Side-chain replacements in a nanobody against a DUF302 protein

The target is a DUF302 domain-containing protein from Bacillaceae: MQFHYTVISPYAMEETLQKTEAALQEDGFGVLWRFDVAEKLQSKGLPFSHELQILEVCNPEEAHRVLAHNMMASYFLPCKIAVYTEREQVHIGMVKPTALISMLDTDELKQFAEDVERRIALAIDKVVQ

The starting nanobody, numbered sequentially along its chain, is: QVQLVESGGGLVQAGGSLRLSCAASGFTSDINQMAWYRQAPGKEREWVAAIQGYSGSTKYADSVKGRFTISRDNAKNTVYLQMNSLKPEDTAVYYCYVRSDLEYWGQGTQVTVSA

This is the structural model for those sequences.
């Protein structure tokens, strides 16, 4: 089962991060936090040869809507976009909102999750335009 | 079983055209992205063109922009690369790339452009 949406960026790591943040902001997703996982692991003396940054992103109106329906949706918030290197290629990936919402066993949020997923996927696609 | 079957390579004179095809079969997951890469002898594999699964938007390397066109037949899960105004510098093995649940690469098809 494919739980994720992942694409390759033709740009280097930092340019990919900048374009991803810009595209998400254009679609109303604020970047709350950027976490450099490789730097953190290496600072703890753990070998890690990839670059990996996690962007935590939020659209407040969408967060408000899902939380009003089910507080357990907070386990999935904020949305995470991972940008990482693997085999000399830069990847941009996320867990599908539809996969996450399916864990709450509710049809009421299915169409909403599909719409959110499409908007984030289109934003990610803009990076490689 | 996932398969990528590339075709359309060959020998062509400079200024000519070729159309590469990559038929993708056996996928049970969504296809996020399809792309073409190429590798000339003694060089690193380089990205040529990509088409996005959600938007259908396309992007080209500067070296091929205006001469190459990537397109997709969603019903057949087939990606094409129309290569016009070919130059000797375009000589390479061309690889189909598909991003779905995993990354998939084709076997490569040789394109040779003679002066």
């Amino acid at each position: 089962m494919q739980f994720h949406y992942t694409v390759i960026s033709p740009y280097a790591m930092e340019e990919t991060l900048q374009k991803t943040e810009a595209a998400l902001q254009e679609d109303g997703f604020g970047v709350l936090w950027r976490f450099d996982v490789a730097e953190k692991l290496q600072s703890k003396g753990l070998p890690f040869s990839h670059e990996l940054q996690i962007l935590e992103v939020c659209n407040p109106e969408e967060a408000h809507r899902v939380l009003a329906h089910n507080m357990m949706a907070s386990y999935f918030l904020p949305c995470k976009i991972a940008v990482y290197t693997e085999r000399e290629q830069v990847h941009i990936g996320m867990v599908k909102p539809t996969a996450l919402i399916s864990m709450l066993d509710t049809d009421e949020l299915k169409q909403f999750a599909e719409d959110v997923e499409r908007r984030i996927a289109l934003a990610i696609d803009k990076v490689v335009q | 079983q996932v398969q990528l079957v590339e075709s359309g390579g060959g020998l062509v004179q400079a200024g000519g055209s070729l159309r590469l095809s990559c038929a993708a079969s056996g996928f049970t997951s969504d296809i996020n992205q399809m792309a073409w890469y190429r590798q000339a002898p003694g060089k690193e594999r380089e990205w040529v063109a990509a088409i996005q699964g959600y938007s259908g938007s396309t992007k080209y390397a500067d070296s091929v922009k205006g001469r190459f066109t990537i397109s997709r037949d969603n019903a057949k899960n087939t990606v094409y690369l129309q290569m016009n105004s070919l130059k000797p510098e375009d000589t390479a093995v061309y690889y189909c790339y598909v991003r779905s649940d995993l990354e998939y690469w084709g076997q490569g098809t040789q394109v040779t452009v003679s002066a």

All structures and binding effects described here come from computation, and none has been measured.

What does N32D do in CDR1, where the binder's Asn32 hydrogen-bonds to target Gln2 and the Thr6 backbone and lies against Tyr5 and Thr6?

Result: Computed binding goes down sharply, and the variant cannot be placed reliably. Aspartate adds a charge and lacks the amide's hydrogen-bond donor, which may matter beside the target's strand.

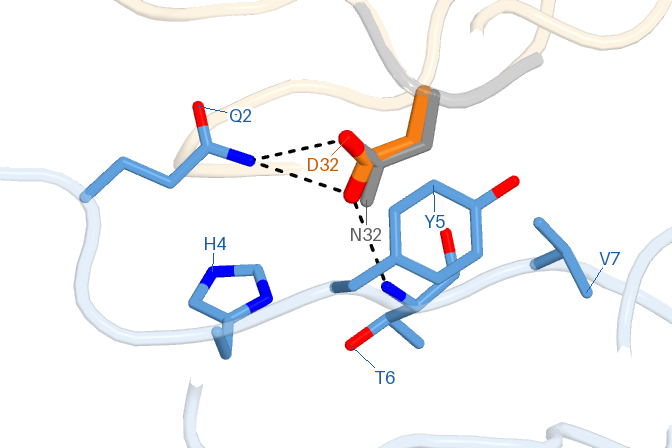
N32D near target Gln2, Tyr5 and Thr6, with the old side chain gray, the new one orange and the target's residues blue. Here and below, any dashes link polar atoms that lie close in one sampled model; some don't hold up in repeat predictions, and the text doesn't count them.

How does R99L fare in CDR3, where the binder's Arg99 rests on target Thr6?

Result: The modelled interaction gets much weaker, with no dependable binding geometry. That contact alone does not explain so large a loss.

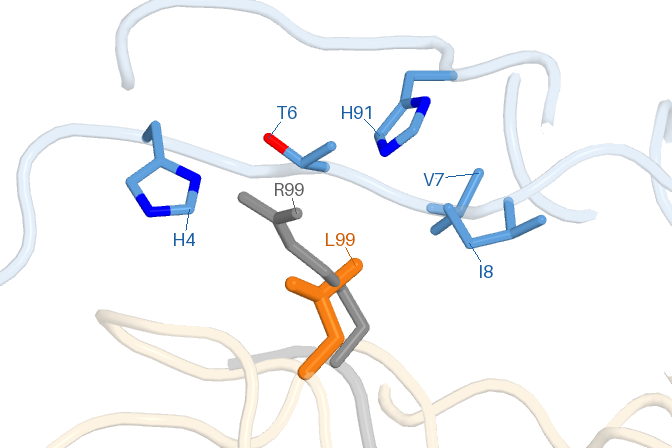
R99L near target Thr6, Val7 and Ile8.

What follows from Y54L in CDR2, where the binder's Tyr54 touches target Tyr5 and the helix residues Arg118, Ala121 and Leu122?

Result: The variant is a better predicted binder and becomes the reference, the design that subsequent variants are built on and compared with. Leu54 touches only Ala121 and Leu122, and binder Lys59 loses a hydrogen bond to the target's Gln129 backbone. A compact nonpolar side chain probably suits this patch of helix better than a ring.

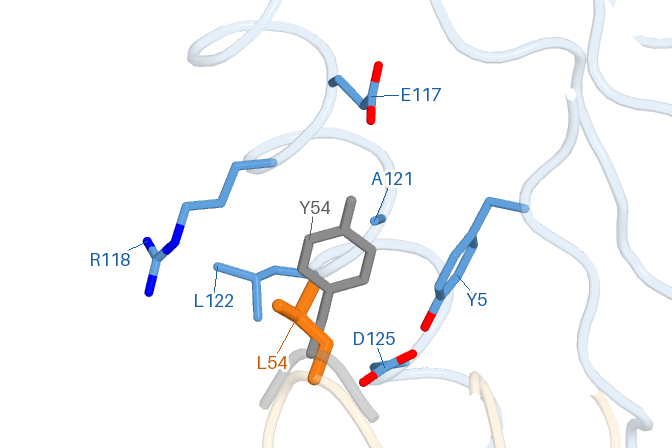
Y54L near target Arg118, Ala121 and Leu122.

What if R99N puts a short amide in place of the binder arginine lying against target Thr6?

Result: This replacement is predicted to diminish binding greatly, leaving the nanobody's placement uncertain. Both a polar and a nonpolar side chain have now fared badly here, so polarity alone is an unlikely cause.

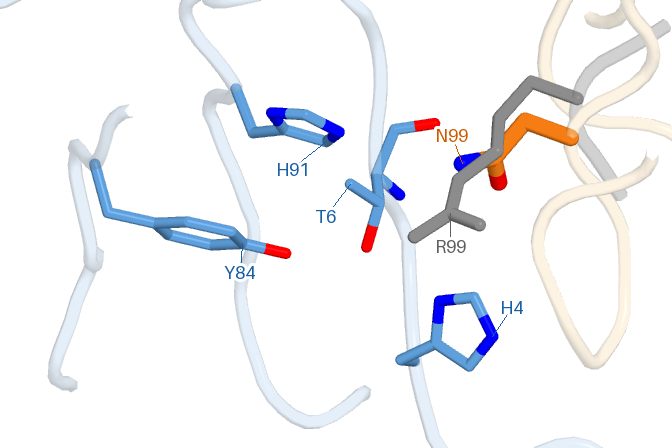
R99N near target His4, Thr6 and His91.

How does L54M affect the binder leucine's contact with target Ala121 and Leu122?

Result: Computed binding goes down. Met54 meets the same residues, so the difference may lie in shape, with a flexible, unbranched chain fitting less snugly.

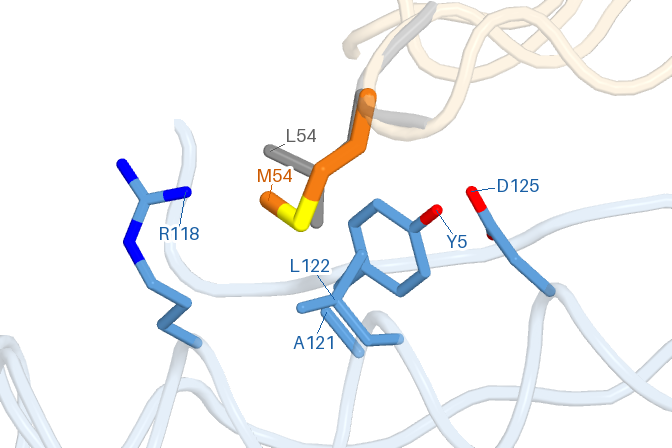
L54M near target Ala121 and Leu122.

What happens when S57G and R99V come together, replacing the binder's CDR2 serine against target Gln129 and its arginine against Thr6?

Result: The modelled interaction gets stronger, and both replacements enter the reference. Gly57 only grazes Gln129, while Val99 keeps the Thr6 contact. Valine branches next to the backbone and favors extended conformations, which may set it apart from leucine and asparagine, but neither replacement can be credited alone.

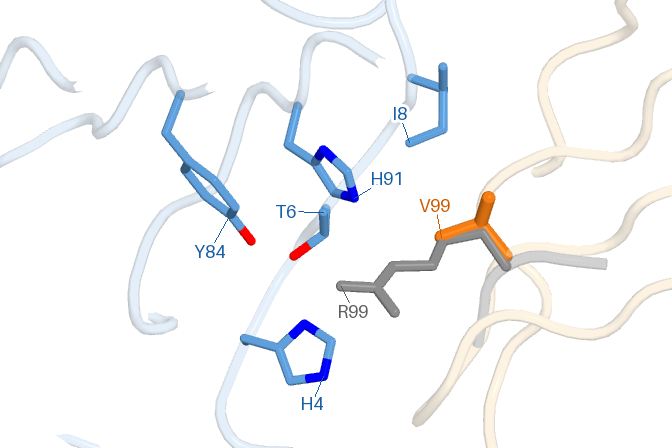
R99V near target Thr6 and Ile8.

What does L54W bring to the spot where the binder's Leu54 meets target Ala121 and Leu122?

Result: The variant is a far poorer predicted binder. Trp54 touches Arg118 and Ala121 but leaves Leu122, suggesting that the double ring is too bulky to sit where leucine does.

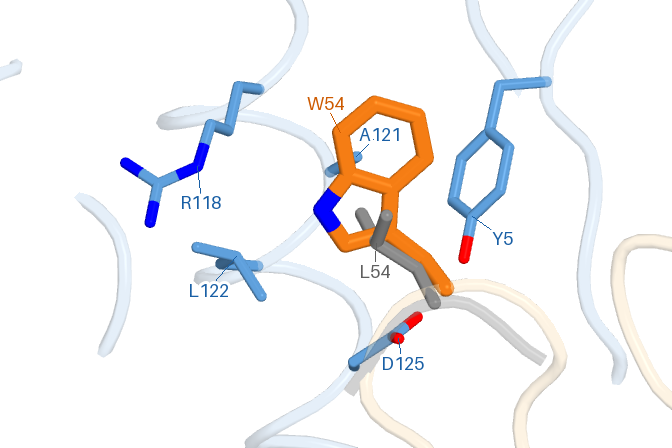
L54W near target Arg118, Ala121 and Leu122.

How does N32T compare with the binder's Asn32, which now touches target Tyr5 and Thr6 and hydrogen-bonds to the Thr6 backbone?

Result: Computed binding goes down. Thr32 retains the hydrogen bond and the Tyr5 contact but no longer nestles against Thr6. Its shorter reach probably covers the strand less well.

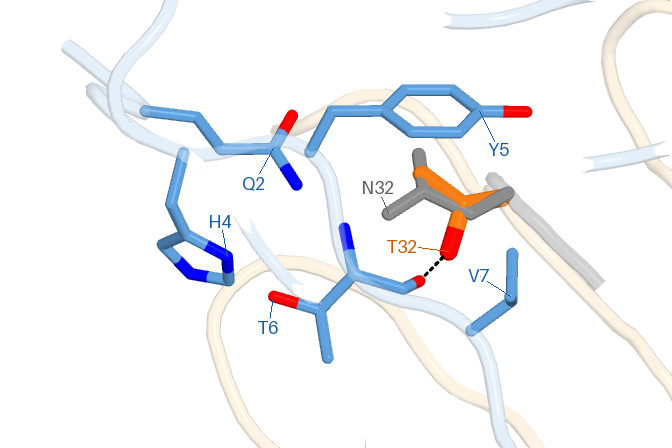
N32T near target Tyr5 and Thr6.

With Gly57 and Val99 in the binder, what does L54M do where Leu54 lies against target Ala121 and Leu122?

Result: Again the replacement is predicted to diminish binding. Met54 keeps both contacts and also reaches Arg118, so touching more of the helix does not seem to mean a better fit.

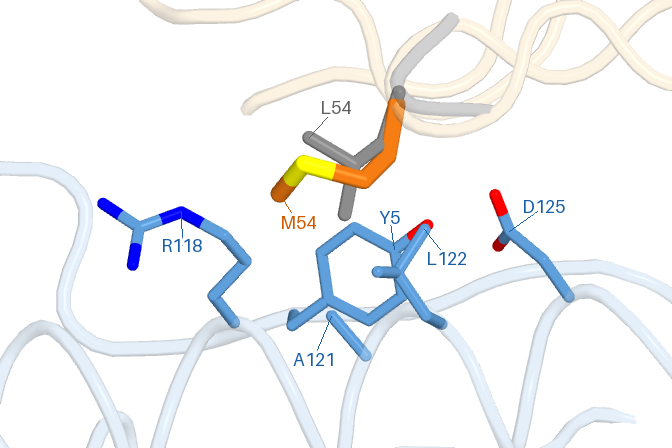
L54M near target Arg118, Ala121 and Leu122.

What comes of pairing S100A and E103D in CDR3? The binder's Ser100 makes a backbone hydrogen bond to target Gln2. Its Glu103 forms a salt bridge with Arg87, hydrogen-bonds to and rests on His91, and sits near the like-charged Glu86.

Result: The modelled interaction gets weaker. The hydrogen bonds and salt bridge survive, and the shorter Asp103 is clear of Glu86, but it no longer rests on His91. That loss may contribute, as may removing the serine hydroxyl.

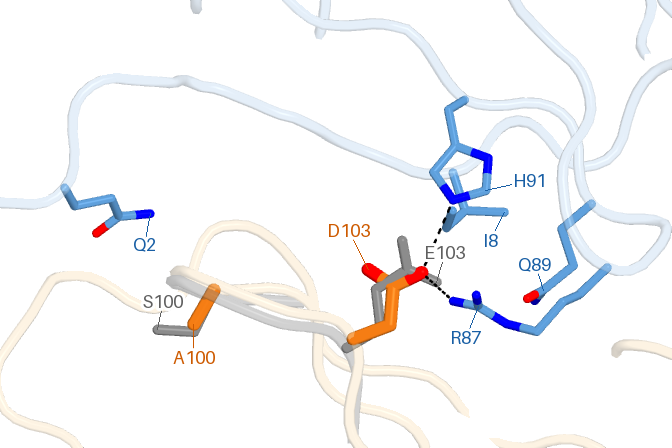
E103D and S100A near target Gln2, Arg87 and His91.

How does the binder respond to N32K with L54Y, replacing the asparagine beside target Tyr5 and Thr6 and the leucine on Ala121 and Leu122?

Result: Computed binding falls steeply, and no trustworthy arrangement of the complex emerges. Tyrosine was already less favorable than leucine, and a long, charged lysine may not fit beside the strand, though their shares cannot be separated.

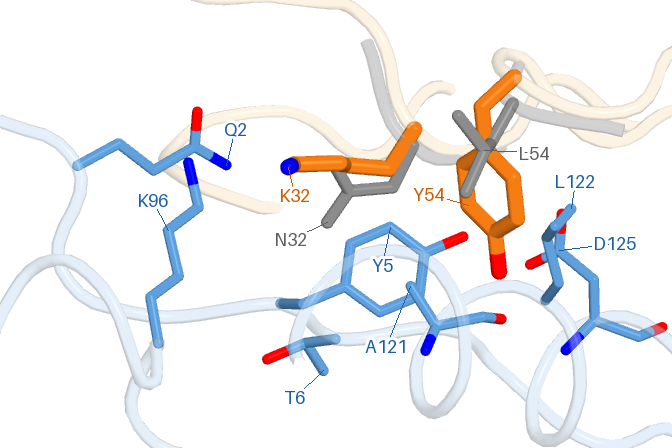
L54Y and N32K, with the variant laid onto the earlier design's pose, near target Tyr5, Thr6, Ala121 and Leu122.

What about T58I with V99I, where the binder's Thr58 in CDR2 skims target Val128 and Gln129 and its Val99 touches Thr6?

Result: Predicted binding is essentially unchanged, and the reference stays. Ile58 just brushes Gln129, Ile99 extends across Thr6, Val7 and Ile8, and binder Ser100 gains a backbone hydrogen bond to target His4. Isoleucine branches as valine does, which may be why it is tolerated at 99, but the added contacts bring no net gain.

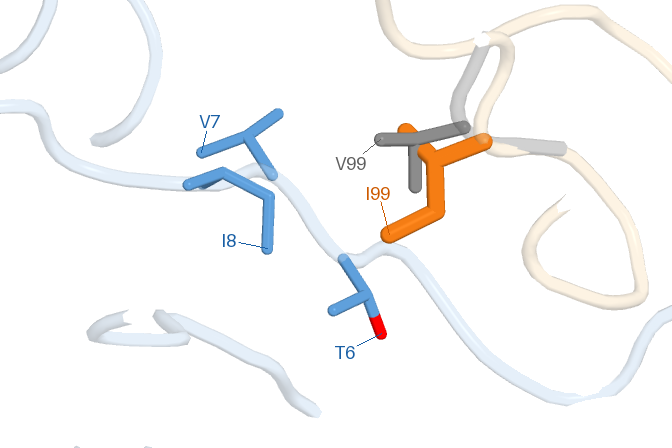
V99I near target Thr6, Val7 and Ile8.

What is the effect of L54P, which puts proline in place of the binder leucine on target Ala121 and Leu122?

Result: The modelled interaction gets far weaker. Pro54 leaves the helix and touches only target Tyr5, and binder Glu103 loses its salt bridge to target Arg87. Proline's constrained backbone may reshape CDR2 and shift the whole nanobody.

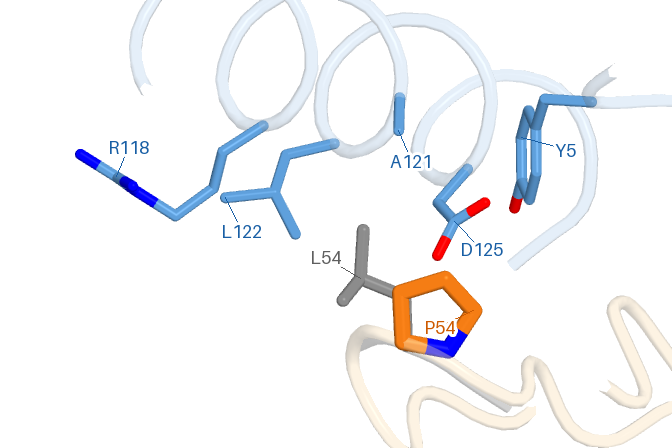
L54P near target Tyr5, Ala121 and Leu122.

What does the charge reversal K59D do in CDR2, where the binder's Lys59 hydrogen-bonds to target Tyr11 and lies along Val128 and Gln129?

Result: It is predicted to boost binding and joins the reference. Asp59 keeps the Tyr11 bond and the Gln129 contact but leaves Val128. Binder Gln52 now bonds to the backbone of target Asp125 instead of its side chain, and Leu54 gains a backbone hydrogen bond to Asp125. Binder Ser29 takes over from Asp30 in bonding to target Gln2, and Val99 leaves Thr6. The gain may reflect this broader resettling more than any single contact.

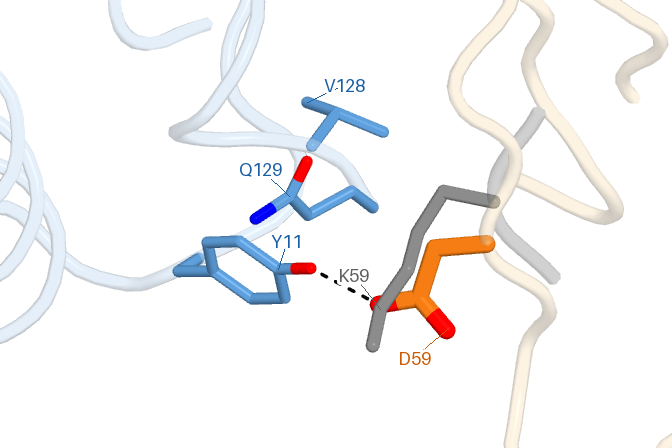
K59D near target Tyr11, Val128 and Gln129.

How do N32A and L54Y act together? The binder's Asn32 touches target Tyr5 and bonds to the Thr6 backbone, while Leu54 touches Ala121 and bonds through its own backbone to Asp125.

Result: This variant is a much poorer predicted binder. Ala32 still touches Tyr5, and Tyr54 spreads over Tyr5, Arg118 and Ala121, but both hydrogen bonds disappear. Binder Asp30 replaces Ser29 at target Gln2, and Asp59 and Val99 regain contact with target Val128 and Thr6, respectively. The lost bonds plausibly outweigh the added contacts, with either replacement possibly responsible.

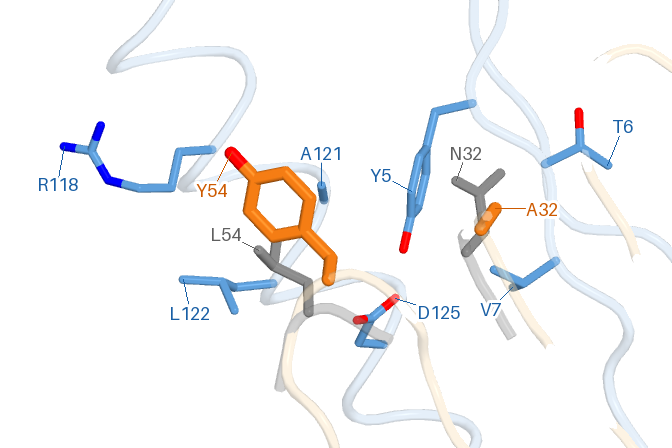
L54Y and N32A near target Tyr5, Thr6, Arg118 and Ala121.

What does S55H change in CDR2, where the binder's Ser55 sits against target Asp125 and makes a backbone hydrogen bond to it?

Result: Computed binding goes down. His55 touches Asp125 and Lys126, and binder Leu54 also comes to rest on Asp125, but the hydrogen bond from position 55 is gone. The larger ring may hold the loop out of bonding position.

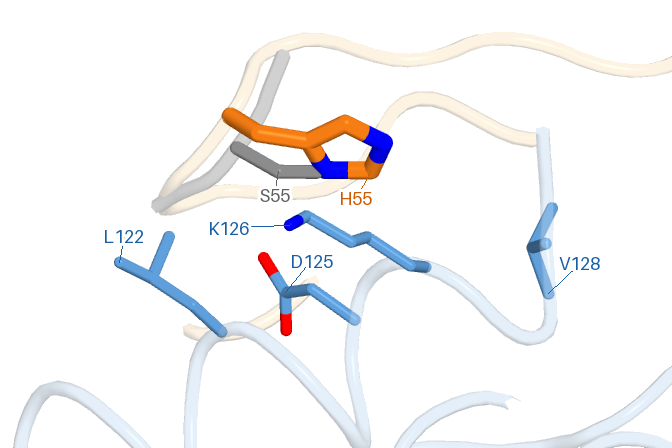
S55H near target Asp125 and Lys126.

The best design overall carries Y54L, S57G, K59D and R99V, and is a far better predicted binder than the starting nanobody: QVQLVESGGGLVQAGGSLRLSCAASGFTSDINQMAWYRQAPGKEREWVAAIQGLSGGTDYADSVKGRFTISRDNAKNTVYLQMNSLKPEDTAVYYCYVVSDLEYWGQGTQVTVSA

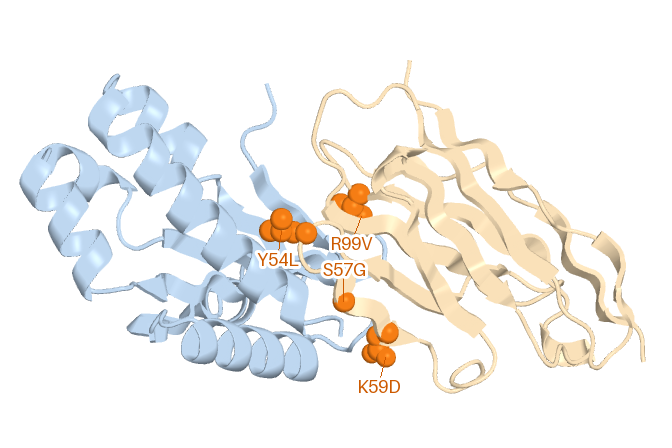
The final complex, with the target pale blue, the binder pale orange and the side chains that differ from the start as orange spheres.

Along the target's first strand, the predictions favor a neutral amide at binder position 32, bonded to the Thr6 backbone. Aspartate and threonine do worse there, as do the pairs containing lysine or alanine. Binder Gln33 bonds to the backbone of target Ile8, Tyr97 touches its side chain, and the backbone of Ser100 and Asp101 holds target Gln2 and His4. Framework residues Tyr37 and Trp47 meet target Gln89 and Pro10, although their side-chain needs are untested.

Against the target's helix, the predictions favor leucine at binder position 54 and a small serine at 55, with Gln52 joining them in bonding to target Asp125. Nearby, they prefer aspartate to lysine at 59, facing target Tyr11. They also favor Gly57 paired with Val99, and keeping Ser100 together with Glu103, which reaches target Arg87 and His91. They disfavor aromatic rings, methionine and proline at 54, histidine at 55, and leucine or asparagine at 99. Well-fitted side chains that preserve hydrogen bonds appear to serve this target better than larger ones that merely touch more of it.